Engineer: The target is a type II toxin-antitoxin system HicA family toxin from Nocardia: MITEQPVRVVLRTLTTAGWSFKRNGKGSHEVWECPTGKHPVTVSTGHGAVSAGVVRTVNKAIAGCSCEQEE

The starting minibinder is: SSSEEEEERRDIAIQLADSALAAAEGEMSREKAVSWLAFLAEVFGWSKSKFRSAFEDGLEEYVEDEEDRRKAREAFREIERAVKEVLGWEGESS

Analyst: All structures and binding outcomes here come from a prediction model, not from measurement.

Engineer: What do D11E and K32R do together in the binder?

Analyst: The ranking hardly moves, so neither is kept. In the first helix, E11 still touches the target's V54 but lacks D11's hydrogen bond to S51. In the second, R32 rests against the target's K38, giving up K32's hydrogen bond to the G37 backbone.

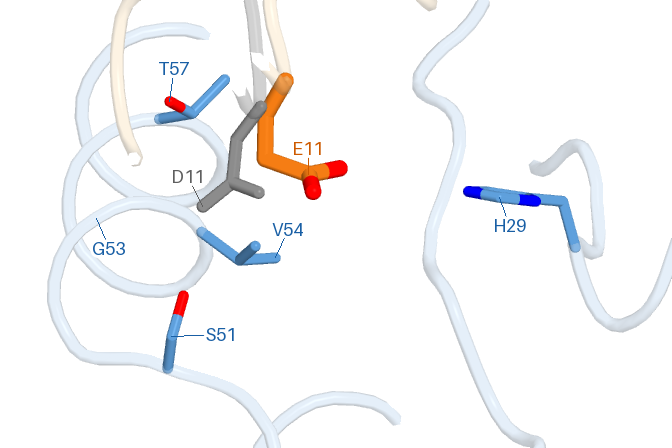
D11E near the target's S51 and V54, with the old side chain gray, the new one orange and target residues blue. Each close-up shows one of several predicted models, with close polar atoms joined by dashes; only those that persist from model to model count as bonds in the text.

Engineer: And D11A alone?

Analyst: It ranks better and becomes the best design so far. Alanine loses the bond to the target's S51 but touches both V54 and T57, while the binder's E7 takes over S51 and its E8 gains a salt bridge to K60. A small nonpolar group probably suits the spot beside valine better than a charge does.

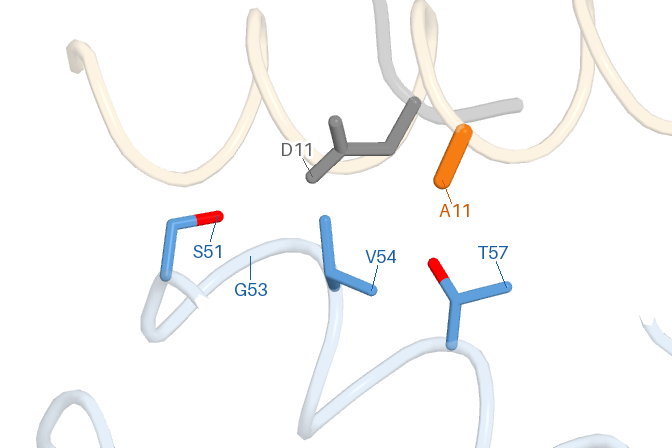
D11A with the target's S51, G53, V54 and T57.

Engineer: What about adding E8D and Q15N?

Analyst: Computed binding goes up, and both carry forward. Each shortens a first-helix side chain. D8 keeps the salt bridge to the target's R56 but loses K60, and the binder's E4 and E7 now engage R56 too. N15 holds the target's T42 backbone, shedding glutamine's contacts with P40, V41 and the T42 side chain. Acids gathering around the arginine may help, but neither substitution can be credited alone.

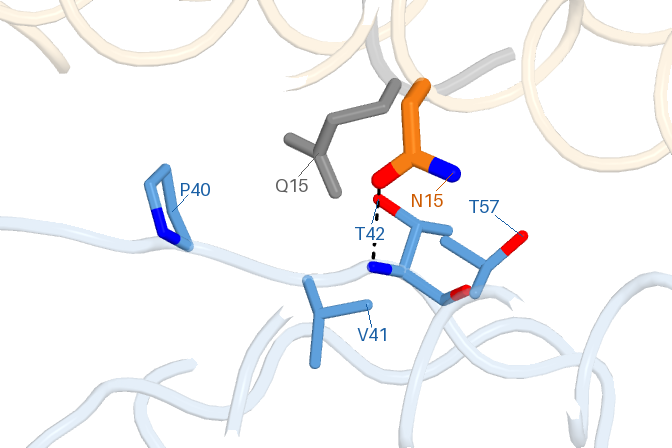
Q15N with the target's P40, V41, T42 and T57.

Engineer: How does D18N fare?

Analyst: It brings a large predicted loss. The binder's D18, in the first helix, forms a salt bridge with R23 on a target strand; with asparagine, the model finds no reliable placement. The two side chains are similar in size, so the charge seems to be what matters.

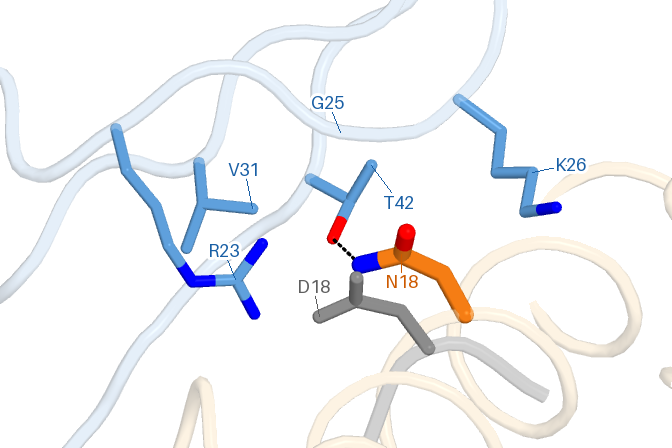
D18N with the target's R23, V31 and T42.

Engineer: What happens with E27Y and S93E?

Analyst: The variant ranks about level and is not kept. Binder loop position 27 only grazes the target's R23 with either side chain, and position 93, near the chain's end, has no consistent contact.

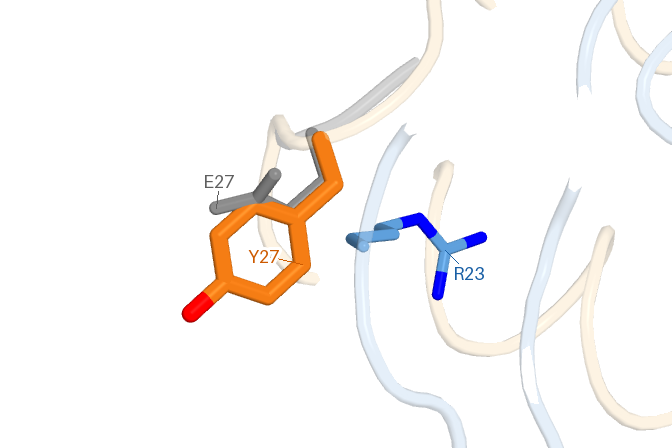
E27Y beside the target's R23.

Engineer: What about E4M with I12L, both in the first helix?

Analyst: That pair ranks lower. M4 retains E4's backbone hydrogen bond and contact with the target's R56, while L12 loses isoleucine's faint touch on T57. Such small differences do not clearly explain the drop.

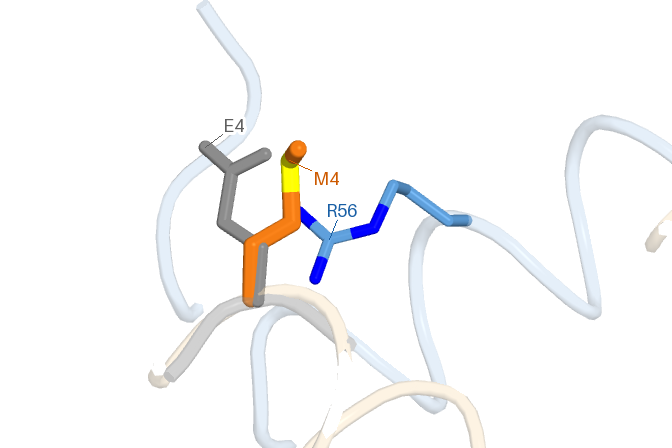
E4M beside the target's R56.

Engineer: And F44V with D68S?

Analyst: The variant is predicted to bind more weakly. F44, in the binder's second helix, spans the target's T57 and K60, whereas valine reaches only K60. In the fourth helix, serine cannot replace D68's salt bridge to the target's K26. Either loss could be responsible.

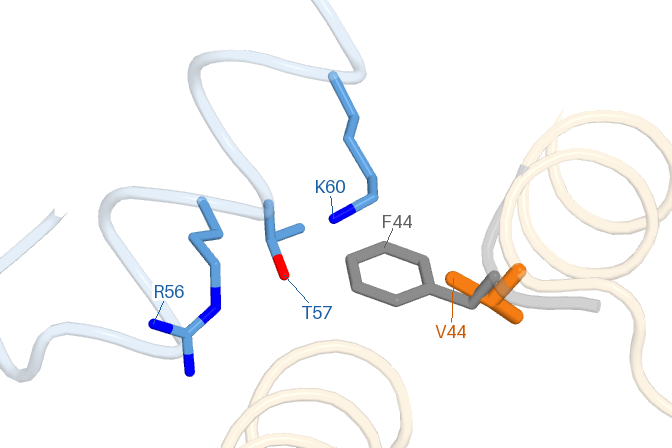
F44V with the target's R56, T57 and K60.

Engineer: What does D18Y do?

Analyst: Computed binding falls sharply, with no dependable binding arrangement. Tyrosine, like asparagine, lacks the charge to pair with the target's R23, which strengthens the case for an acid here.

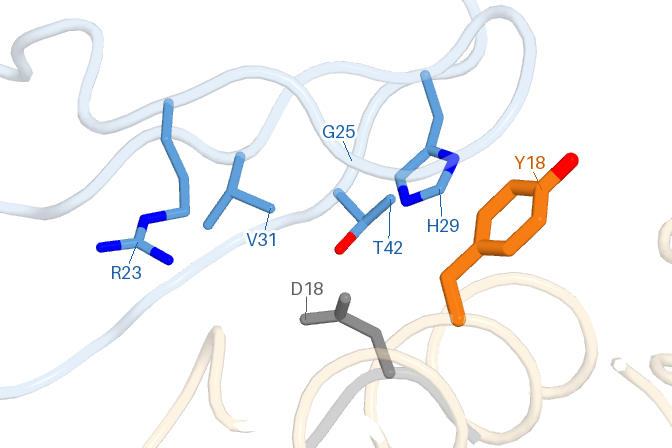
D18Y with the target's R23, H29, V31 and T42.

Engineer: How about E27K and L40V?

Analyst: They rank far worse. K27 still skims the target's R23, now with a like charge, and V40 in the second helix loses leucine's light contact with T57. The binder's W36 also slips off the target's V41 and A61. Repulsion or looser packing could contribute, though the substituted residues' faint contacts hardly explain so large a drop.

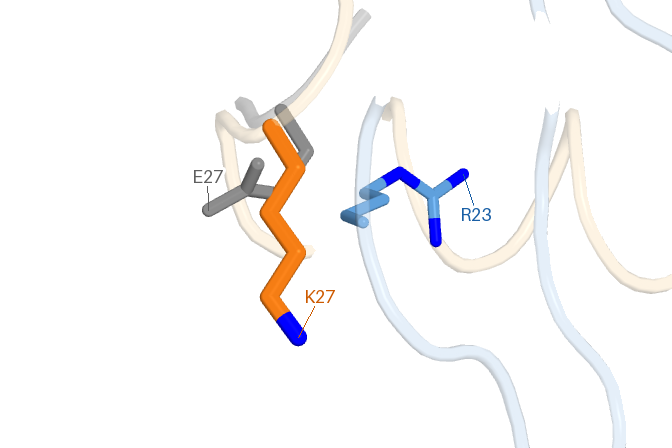
E27K beside the target's R23.

Engineer: What comes of N15V with W36M?

Analyst: A large predicted loss, and no trustworthy placement. Valine's side chain cannot make N15's hydrogen bond to the target's T42 backbone. W36, in the second helix, lies against the target's H39, P40, V41 and A61 and hydrogen-bonds to the P40 backbone. Methionine has neither that broad ring nor its donor, but the two effects cannot be separated.

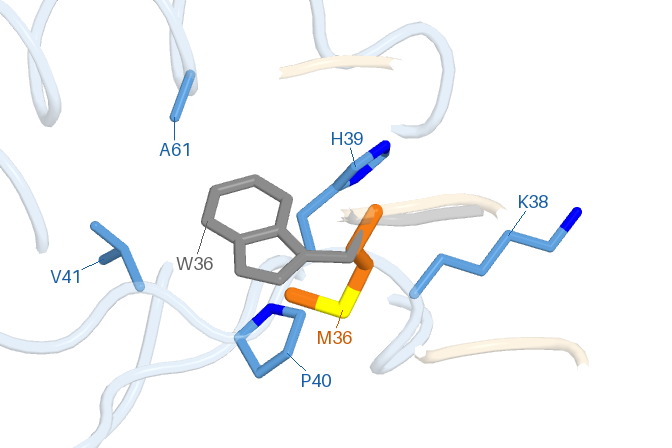
W36M laid onto the earlier design's pose, with the target's H39, P40, V41 and A61.

Engineer: And N15I with F39Y?

Analyst: This variant ranks worse, and the binder sits differently. I15 meets the target's T13 and N59 instead of bonding to T42. F39, in the second helix, lay against the target's A61 and G64; Y39 instead touches T16 and A17 and hydrogen-bonds to the T16 backbone. Losing a polar anchor or adding a hydroxyl might each disfavor the earlier arrangement.

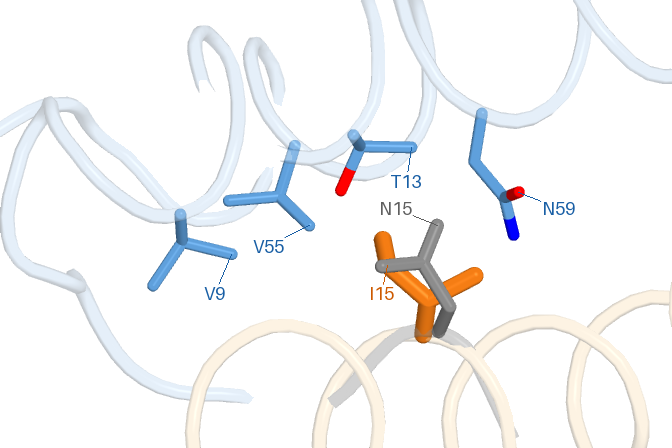
N15I, with the old binder laid onto the new pose, near the target's V9, T13, V55 and N59.

Engineer: What about F44L by itself?

Analyst: Computed binding goes down. Leucine loses the target's T57 and only brushes K60, and the binder's K32 loses a salt bridge to the target's E33. Together with the valine variant, this suggests that the ring covers a surface smaller hydrophobic groups cannot.

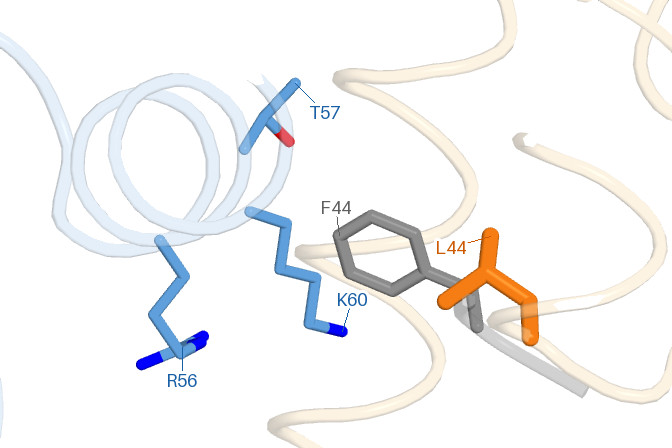
F44L with the target's R56, T57 and K60.

Engineer: How do E7K and A11M fare?

Analyst: They rank much lower, and the model cannot settle on a complex. K7 puts a positive charge where E7 paired with the target's R56. M11 adds bulk where alanine sits against the target's G53 and V54. Repulsion and crowding are both plausible, although the fairly long E11 was tolerated in an earlier design.

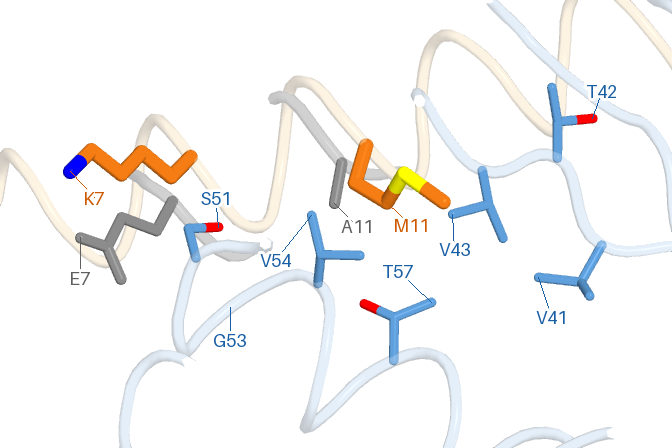
A11M and E7K with the target's S51, G53, V54 and T57.

Engineer: What does D8S do?

Analyst: The variant is predicted to bind far more weakly. Serine touches the target's G53 rather than pairing with R56, and the binder's E7 loses its R56 salt bridge too. An acid at position 8 appears to hold this charged cluster together.

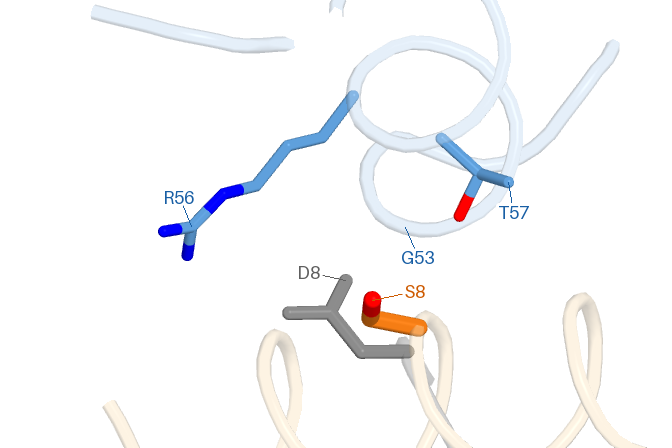
D8S with the target's G53, R56 and T57.

Engineer: And K48Y with D68E?

Analyst: A predicted gain makes this the best design so far, with both substitutions retained. Position 48, in the binder's third helix, has no lasting target contact either way, and E68 keeps the salt bridge to the target's K26. Glutamate's extra reach might help, but the contacts do not reveal the cause.

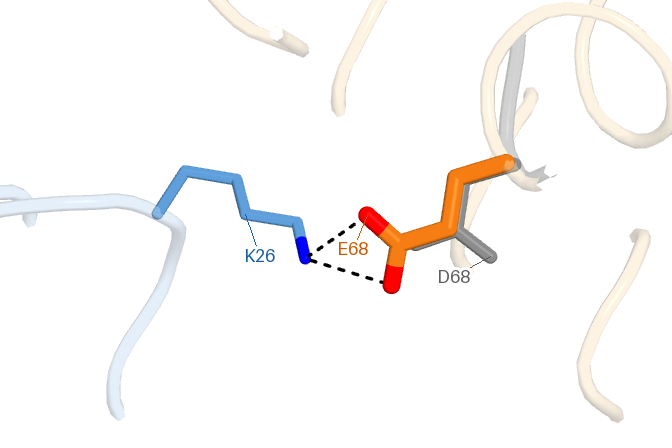
D68E beside the target's K26.

Engineer: What about E4Q with V86R?

Analyst: Computed binding is essentially unchanged, so neither stays. Q4 preserves the backbone hydrogen bond and contact with the target's R56. Position 86, in the binder's fourth helix, makes no regular contact before or after.

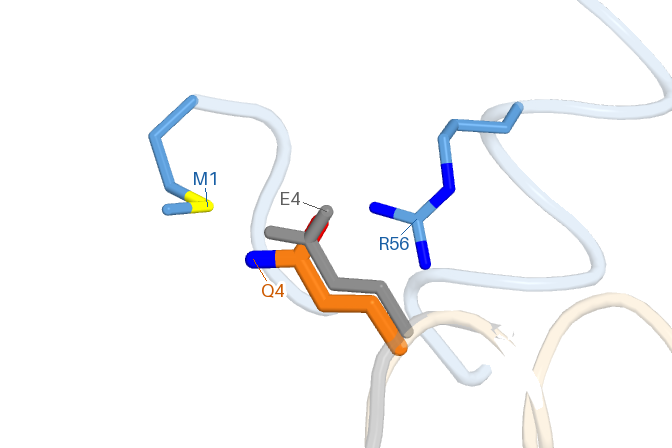
E4Q with the target's M1 and R56.

Engineer: And E4Q alone?

Analyst: It ranks about the same, and E4 stays. The hydrogen bond to the target's R56 involves backbone, which may be why this position's charge is dispensable.

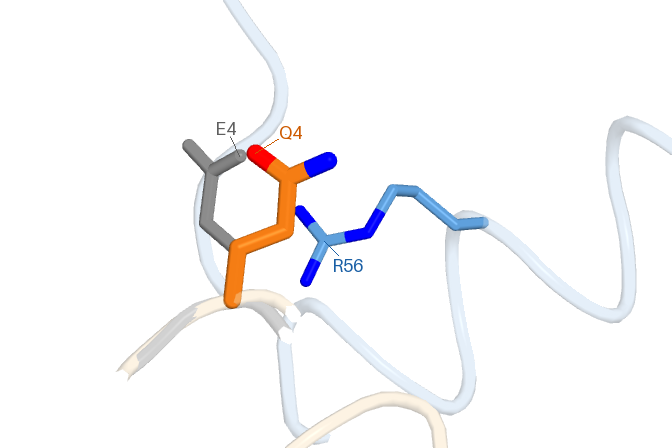
E4Q beside the target's R56.

Engineer: What if E4Q is paired with S35R?

Analyst: Again there is no real predicted change, and neither is adopted. Q4 meets the target's R56 as before, and position 35 in the second helix finds no stable partner as serine or arginine.

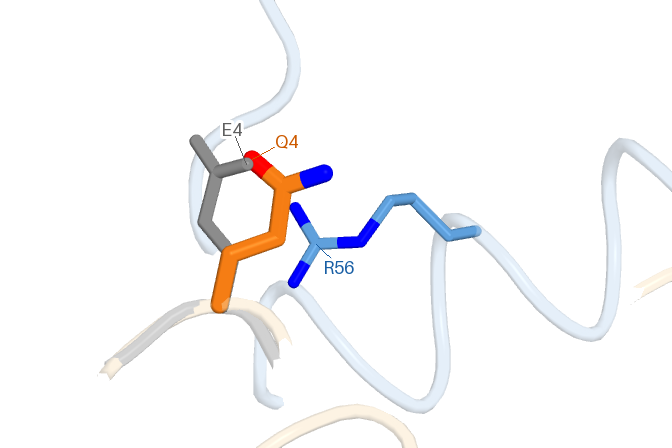
E4Q next to the target's R56.

Engineer: How about N15D with E27N?

Analyst: The pair ranks lower and is dropped. D15 keeps the hydrogen bond to the target's T42 backbone and adds one to its side chain. However, E27 forms a salt bridge with the target's R23 in the best design so far, and N27 loses that contact. That loss or the new charge at 15 could outweigh the added bond.

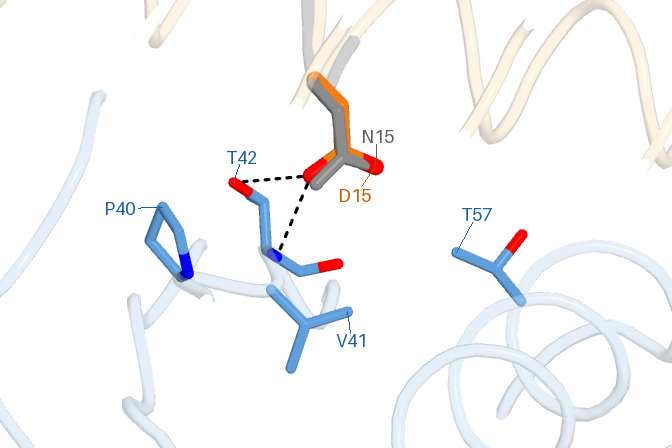
N15D with the target's P40, V41, T42 and T57.

Engineer: Which design is best overall?

Analyst: The one carrying E8D, D11A, Q15N, K48Y and D68E. It ranks far better than the start and has a confidently predicted interface: SSSEEEEDRRAIAINLADSALAAAEGEMSREKAVSWLAFLAEVFGWSYSKFRSAFEDGLEEYVEDEEERRKAREAFREIERAVKEVLGWEGESS

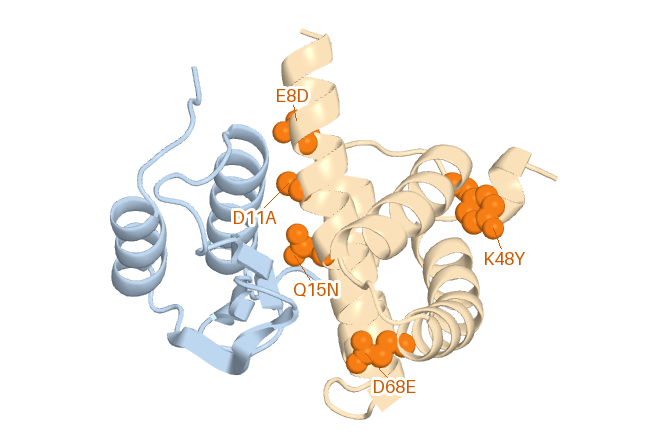
The final complex, with the target pale blue, the binder pale orange and side chains that differ from the start as orange spheres.

Engineer: What does this target want from a binder?

Analyst: The predictions favor acids facing its basic residues: binder E7 and D8 at R56, D18 and E27 at R23, and E68 at K26. The evidence is clearest for D8 and D18, where single substitutions removing the charge bring large predicted losses.

They also favor a small nonpolar residue at binder position 11, against the target's G53 and V54, and asparagine at 15, bonding to the T42 backbone. Binder aromatics supply broad contact: W36 against the target's H39, P40, V41 and A61, F39 against K60, A61 and G64, and F44 against T57 and K60. The binder's Y62 lies along the target's G25, K26 and H29, but is never varied.

Avoid neutralizing positions 8 and 18 or shrinking F44. With less certainty, since these changes come in pairs, the predictions also disfavor lysine at 7 or 27, hydrophobic residues at 15, and replacing W36.